The target is a DsrE family protein from Campylobacterales.

Target sequence: MSKSNLLIVWSNGDEEVANKFPLLYSSVILERQYWEKAHLILWGPSIKLAKKDKEIQKKLIEIQKTGVKMSACIVCVEDYKAIKELEKLNIKIKHTGELLTKALKSEKWAVMTI

Starting minibinder: GELSKRELKRILYWMLRELDIYEMDASERQQIVIDRFHSRINEKYRELEEGEISREELERQIRELLRRLPEILEWLRASQ

Backbone model:
């Protein structure tokens, strides 16, 4: 049974990885109709990139314009003191463990982690 | 105000968890409602963490969101 939706958990803090894989893929997957719905979760060191890297911030906003939903782990956002920055980027700040768990158990959601 | 910072954070966390029940399977219209209310909760969370407004005024604003939450949740349930 083919899954129609994708949850991307982006944790890796390397900017080249971010730009060449999770952000690039996220930017095209709904427009190319690979998936019906998509959600990007920032969890861990990726939040430092979202906090500080202006080019990545621009990419995150463009990805949202395609319809990809975005959330960030509230514990990690607190740890990196990134609340203001992620709020300005329109990224939902929440406990993401329940979201991940629901997706992993779902018949509708594929899960990819980087 | 009557509630500590820790107690106010717990209330904000609880409201976020209630909305999350509907997040993954939300219709486009439901998602708009979830996102708007989530944004208001995140704003109060930021203000609580940064201390930019009085604790008493922040508590009043959080209680206002909490009073609105049952109506939002009822709508989300009915529109499933």

All structures and binding effects here come from computation, not from measurement.

## Variant 1: Leu16

If aspartate goes in place of the binder's Leu16, the predicted verdict for binding is severe impairment. Leu16, on the first helix, only grazes target Ile74, Ile93 and Lys94. The variant yields no reliable bound structure, so its contacts cannot explain the loss.

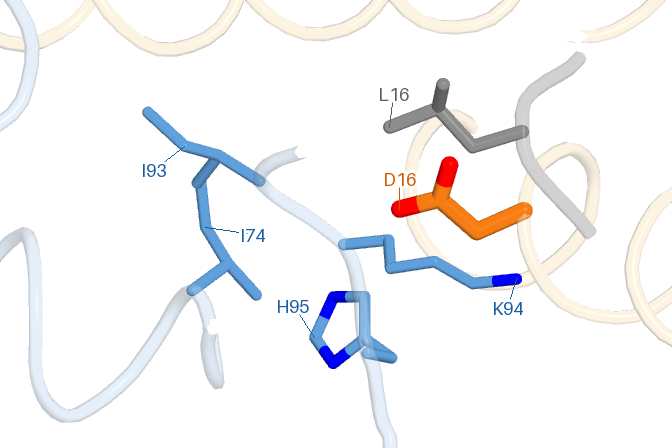
Aspartate (orange) in place of Leu16 (gray), with target Ile74, Ile93, Lys94 and His95 in blue. Only one of the repeated predictions is pictured each time, with dashes for its possible hydrogen bonds; the discussion ignores those that don't recur across predictions.

## Variant 2: Ile21, Asp25, Tyr45

Glutamine in place of both Ile21 and Asp25, with arginine in place of Tyr45, has the predicted consequence of greatly weakened binding. Originally, Ile21 makes a backbone hydrogen bond and Asp25 a salt bridge to target Lys102, while Tyr45, on the second helix, rests against target Ile74, Glu78 and Ile83. No dependable complex emerges. Arginine may suit those isoleucines poorly, but it is not tested alone.

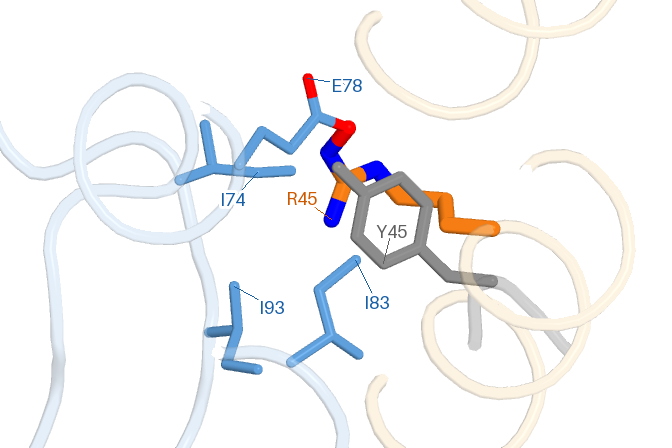
Arginine in place of Tyr45, with target Ile74, Glu78, Ile83 and Ile93.

## Variant 3: Glu49

With lysine in place of Glu49, binding is expected to be sharply reduced. Glu49, on the second helix, touches target Ile83 and sits near the like charge of target Glu78. Reversing the charge looks attractive, yet the binder finds no convincing placement, so charge alone seems a poor guide here.

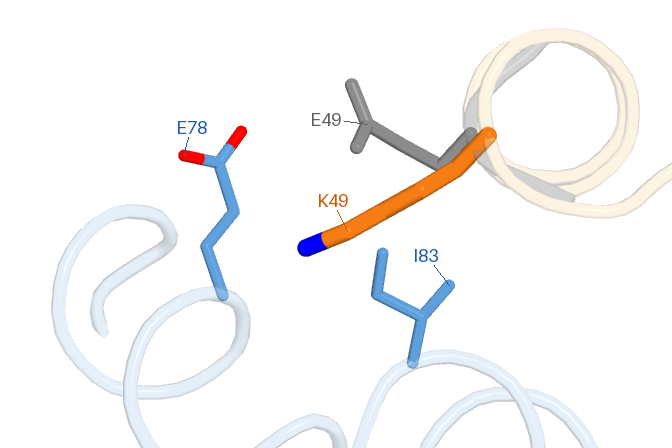
Lysine in place of Glu49, overlaid on the earlier design's pose, with target Glu78 and Ile83.

## Variant 4: Glu2, Asp25, His38, Tyr45

The modelled effect of valine in place of Glu2, asparagine in place of Asp25, threonine in place of His38 and phenylalanine in place of Tyr45 is strongly detrimental. Glu2 has no lasting contact, but Asp25 pairs with target Lys102, His38 lies along target Lys92 to Lys94, and Tyr45 hydrogen-bonds to target Glu78. No trustworthy structure results, and the blame cannot be divided.

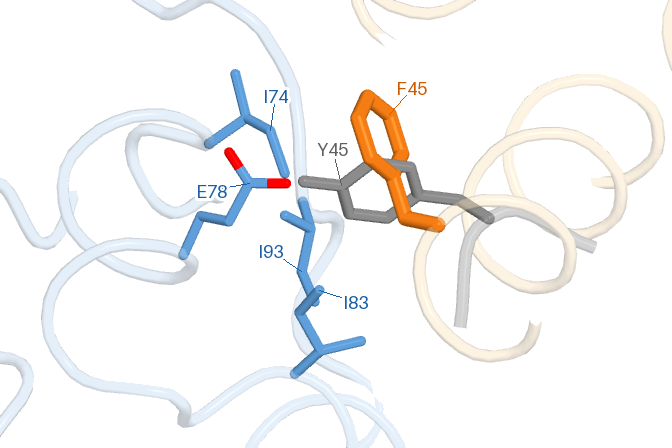
Phenylalanine in place of Tyr45, with target Ile74, Glu78, Ile83 and Ile93.

## Variant 5: Glu49

With methionine in place of Glu49, predicted binding is stronger than for the starting design. Methionine keeps the packing against target Ile83 and removes the repulsion with target Glu78. Given the lysine result, an uncharged, hydrophobic side chain probably suits this spot. Binder Glu50 also gains a salt bridge to target Lys84. This becomes the best design so far.

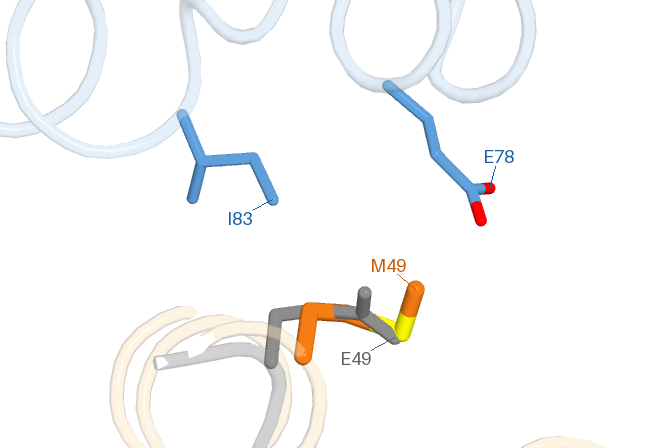
Methionine in place of Glu49, with target Glu78 and Ile83.

## Variant 6: Leu16

If aspartate is now introduced in place of Leu16, the computed verdict is again severe impairment. This time Asp16 hydrogen-bonds to target His95, including its backbone. However, binder Tyr13, Arg46 and Met49 lose their packing on target Ile74, Lys84 and Ile83, respectively, which may outweigh the new bonds.

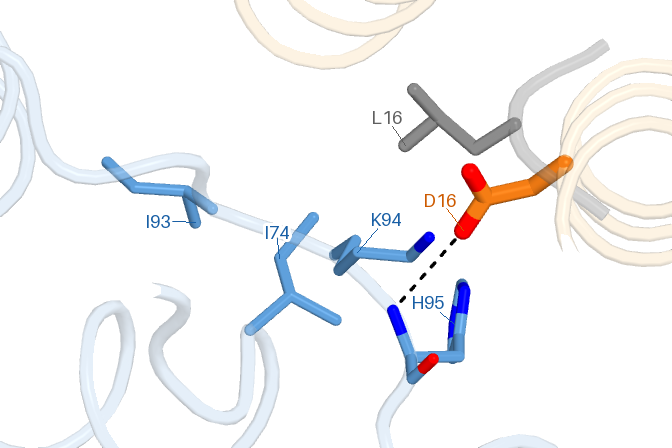
Aspartate in place of Leu16, with target Ile74, Ile93, Lys94 and His95.

## Variant 7: Asp20, Glu23, Tyr45

The expected consequence of isoleucine in place of Asp20, alanine in place of Glu23 and leucine in place of Tyr45 is much weaker binding. The swaps remove first-helix acids that pair with target Lys94, along with the tyrosine that bonds to target Glu78. No credible complex remains to show which loss matters most.

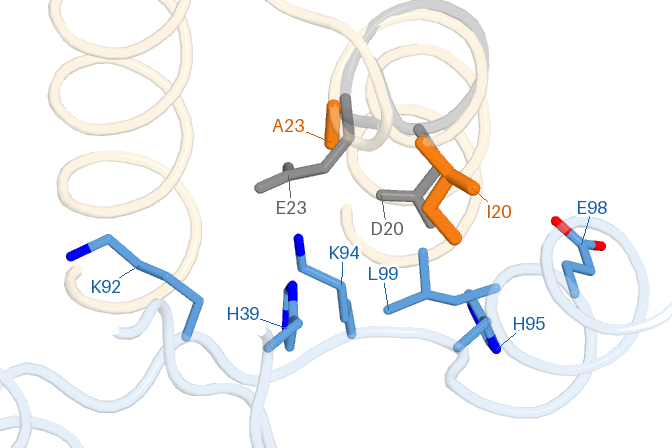
Isoleucine and alanine in place of Asp20 and Glu23, with target residues including Lys92, Lys94 and Glu98.

## Variant 8: Tyr45

With asparagine in place of Tyr45, binding is predicted to be reduced. Asn45 still hydrogen-bonds to target Glu78 but no longer covers target Ile74 and Ile83. Other contacts shift too, but the likely lesson is that a hydrogen bond cannot stand in for the ring's packing.

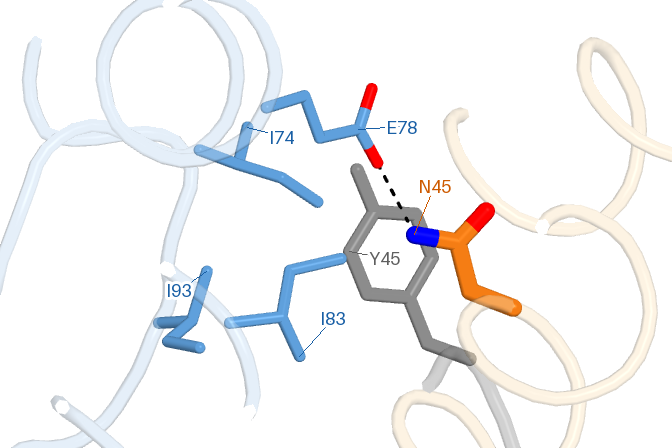
Asparagine in place of Tyr45, with target Ile74, Glu78, Ile83 and Ile93.

## Variant 9: Lys9, Ile21, Glu43, Tyr45

With isoleucine in place of Lys9, arginine in place of both Ile21 and Glu43, and tryptophan in place of Tyr45, modelled binding is about the same as for the best design so far. Trp45 spreads across target Ile74, Glu78, Ile83 and Ile93, while target Glu78 loses its salt bridge from Lys9 and its hydrogen bond from Tyr45. The arginines change little. Gains and losses may cancel, and the swaps are not kept.

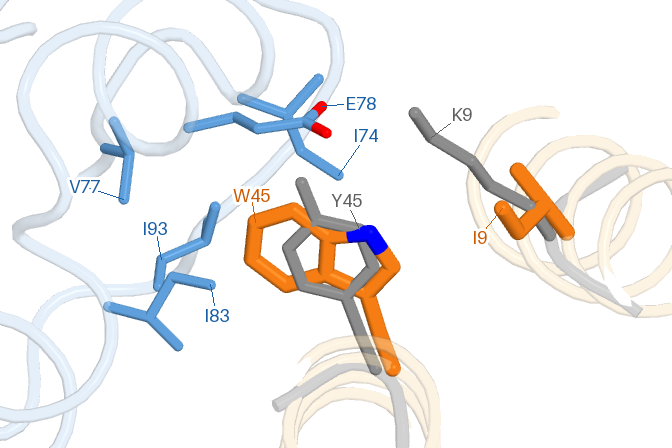
Tryptophan and isoleucine in place of Tyr45 and Lys9, with target Ile74, Val77, Glu78, Ile83 and Ile93.

## Variant 10: Asp20

The predicted effect of threonine in place of Asp20 is favorable. Asp20 forms a salt bridge with target Lys94 but also sits close to the negative target Glu98. Thr20 gives up both interactions and leans on target Leu99. A small neutral residue plausibly fits this mixed surface better, and the swap is carried forward.

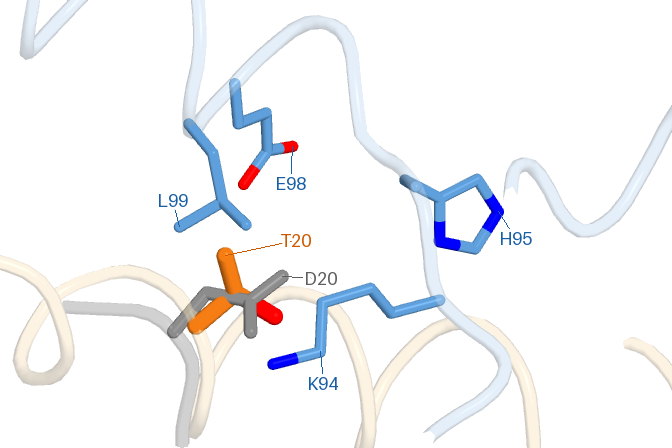
Threonine in place of Asp20, with target Lys94, His95, Glu98 and Leu99.

## Variant 11: Leu16

If aspartate goes in place of Leu16 alongside Thr20, the predicted verdict is impairment, though milder than before. Asp16 now forms a salt bridge with target Lys94 and bonds to the backbone of target His95. Binder Tyr13 again comes off target Ile74, and binder Arg17 and Arg46 lose some packing, which may account for the cost.

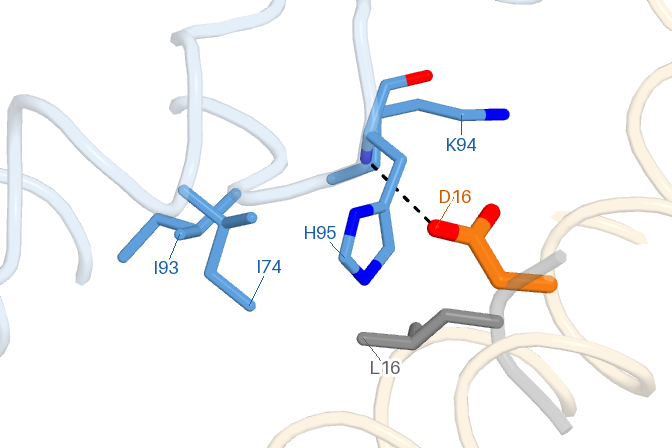
Aspartate in place of Leu16, with target Ile74, Ile93, Lys94 and His95.

## Variant 12: Lys9, Ile21, Glu23, Ser39

Phenylalanine in place of Lys9, alanine in place of Ile21, valine in place of Glu23 and glutamate in place of Ser39 together greatly weaken computed binding. The old residues make polar contacts with target Glu78, Lys102, Lys94 and Lys92, respectively. Losing the salt bridges of Lys9 and Glu23 could matter, but there is no reliable structure to check.

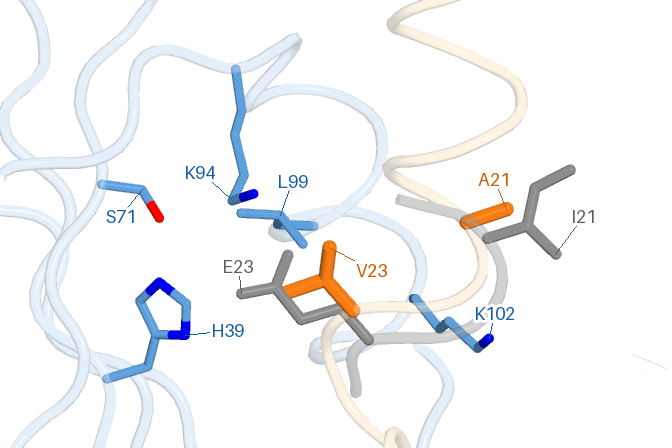
Valine and alanine in place of Glu23 and Ile21, with target residues including Lys94, Leu99 and Lys102.

## Variant 13: His38

With threonine in place of His38, binding is expected to be enhanced. His38 touches target Lys92 and Lys94 and bonds to the backbone of target Ile93, whereas Thr38 keeps only the Lys92 packing. The contacts do not explain the gain. Thr38 joins the best design so far.

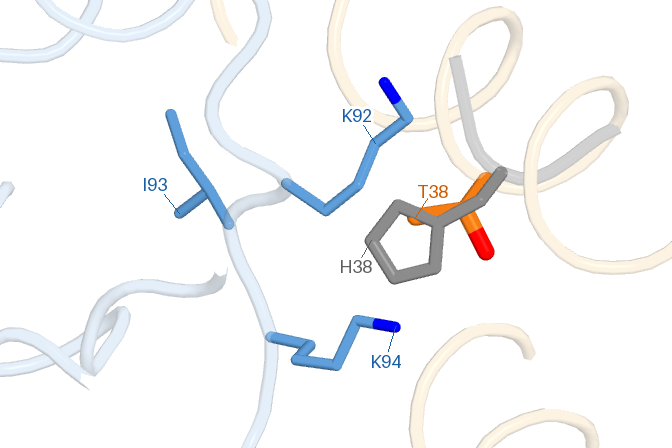
Threonine in place of His38, with target Lys92, Ile93 and Lys94.

## Variant 14: Leu16, Ile21, Tyr45

The modelled effect of aspartate in place of Leu16, lysine in place of Ile21 and phenylalanine in place of Tyr45 is favorable, and all three are kept. Where leucine only brushes the surface, Asp16 pairs with target Lys94 and hydrogen-bonds to target His95. Lys21 trades a backbone bond to target Lys102 for packing on target Glu98. Phe45 lacks the hydroxyl that bonds to target Glu78 but rests against it and target Ile74 and Ile83.

This time binder Tyr13 stays on target Ile74. Aspartate's value at position 16 may therefore depend on its surroundings, though no single swap can take the credit.

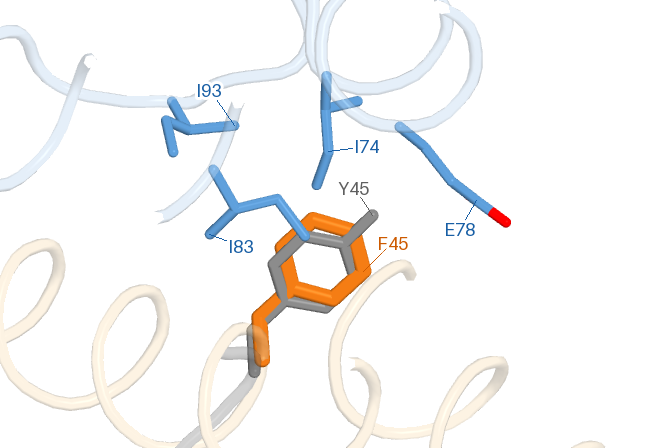
Phenylalanine in place of Tyr45, with target Ile74, Glu78, Ile83 and Ile93.

## Variant 15: Glu50

With phenylalanine in place of Glu50, predicted binding is far weaker than for the best design so far. Glu50 has no persistent target contact at this stage, and the variant has no well-defined placement, so the contacts leave this unexplained.

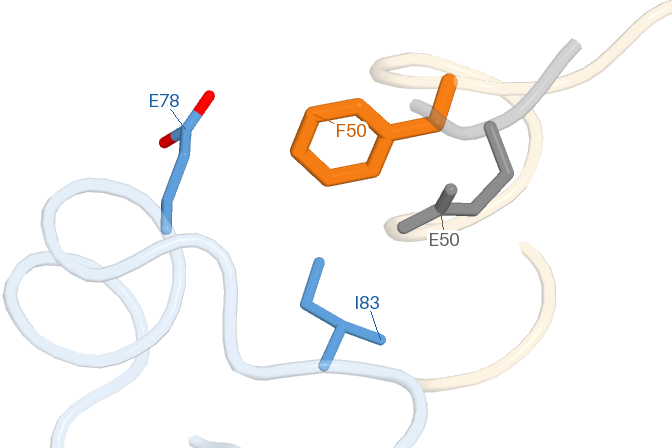
Phenylalanine in place of Glu50, with target Glu78 and Ile83.

## Variant 16: Trp14, Leu19, Glu23, Glu43

If tyrosine goes in place of Trp14, valine in place of Leu19, aspartate in place of Glu23 and lysine in place of Glu43, the expected verdict is severe impairment. Asp23 keeps the salt bridge to target Lys94, but Lys43 loses a backbone bond to target Glu87. Binder Lys9 and Tyr13 also let go of target Glu78 and Ile74, respectively. Positions 14 and 19 do not engage the target, so any effect is probably indirect, perhaps through the seating of the first helix.

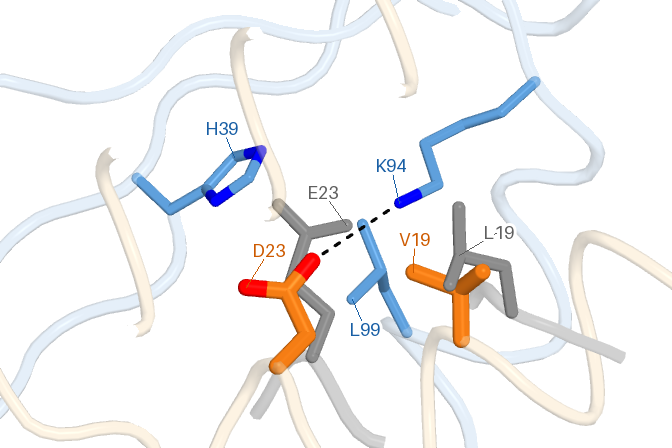
Aspartate and valine in place of Glu23 and Leu19, with target His39, Lys94 and Leu99.

## Variant 17: Lys9, Asp25, Asn42

The computed consequence of proline in place of Lys9, methionine in place of Asp25 and aspartate in place of Asn42 is greatly weakened binding, with no dependable complex. The swaps remove salt bridges to target Glu78 and Lys102 and the amide that bonds to the backbone of target Ile93. Proline may also distort the first helix.

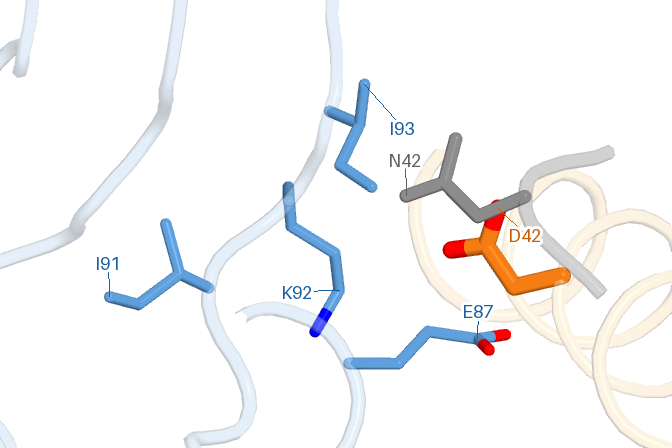
Aspartate in place of Asn42, overlaid on the earlier design's pose, with target Glu87, Ile91, Lys92 and Ile93.

## Variant 18: Leu12, Glu23, Asp25, Ser39

With isoleucine in place of Leu12, tyrosine in place of Glu23, asparagine in place of Asp25 and aspartate in place of Ser39, binding is predicted to be enhanced. Tyr23 gives up the salt bridge to target Lys94 but keeps the packing there and on target Leu99, and adds target His39. Asp39 pairs with target Lys92, which serine only skims. Asn25 loses the salt bridge to target Lys102, and Ile12 stays out of the interface.

Target Lys94 now pairs with binder Asp35 instead of Asp16. Broader packing with both Lys92 and Lys94 of the target matched by acids may explain the gain. All four swaps are kept.

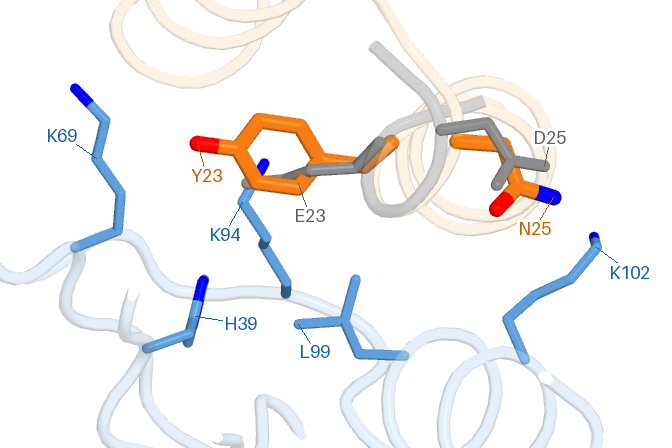
Tyrosine and asparagine in place of Glu23 and Asp25, with target His39, Lys69, Lys94, Leu99 and Lys102.

## Variant 19: Asn42

The predicted effect of methionine in place of Asn42 is detrimental. Met42 touches target Ile74 and Ile93 but cannot reproduce asparagine's hydrogen bond to the Ile93 backbone. Binder Glu43 and Arg46 also lose contacts with target Glu87. The polar bond appears to be worth more than added hydrophobic surface, so Asn42 stays.

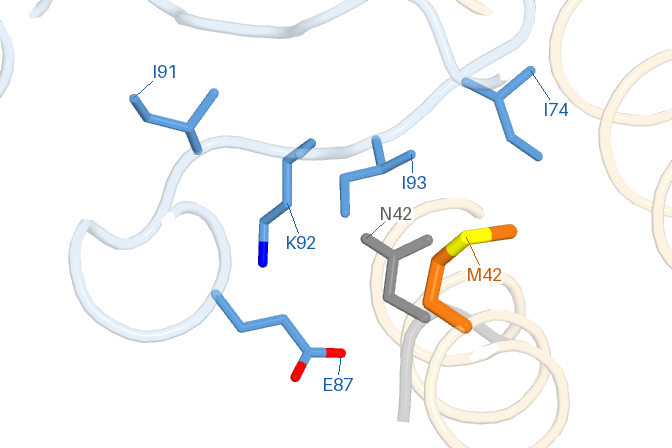
Methionine in place of Asn42, with target Ile74, Glu87, Ile91, Lys92 and Ile93.

## What the predictions favor

The best design overall is variant 18, predicted to bind far better than the start.

Final sequence: GELSKRELKRIIYWMDRELTKYYMNASERQQIVIDRFTDRINEKFRELMEGEISREELERQIRELLRRLPEILEWLRASQ

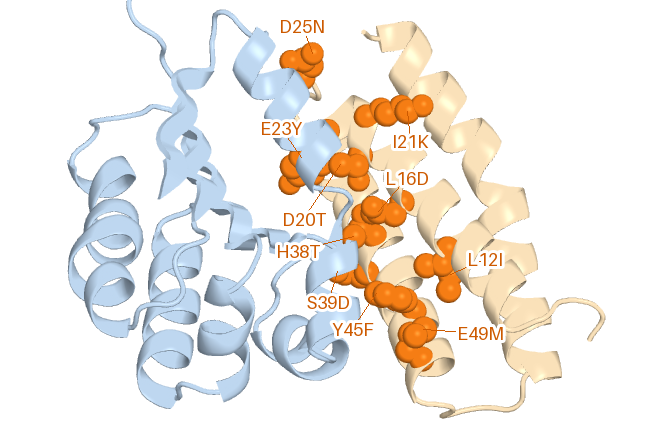
The final complex, with the target pale blue, the binder pale orange and side chains that differ from the start as orange spheres.

Around target Ile74, Glu78 and Ile83, the predictions favor aromatic rings at binder positions 13 and 45 and an uncharged, hydrophobic residue at 49, with Lys9 supplying a charge partner for target Glu78. Binder Arg46 extends this patch by pairing with target Glu87.

Along target Lys92 to His95, they favor polar partners: Asn42 for the backbone, a small threonine at 38, and acids at 35 and 39 for the lysines. Asp16 fits here too, but only in combination with other swaps. Toward target His39, Leu99 and Trp109, the favored design relies on neutral packing from Thr20, Tyr23 and Met24, with Lys21 beside target Glu98.

The predictions argue against either charge at binder position 49, an acid at 20, losing the ring at 45, methionine at 42 and phenylalanine at 50. They also warn against changes that pull binder Tyr13 off target Ile74, even when new hydrogen bonds form nearby.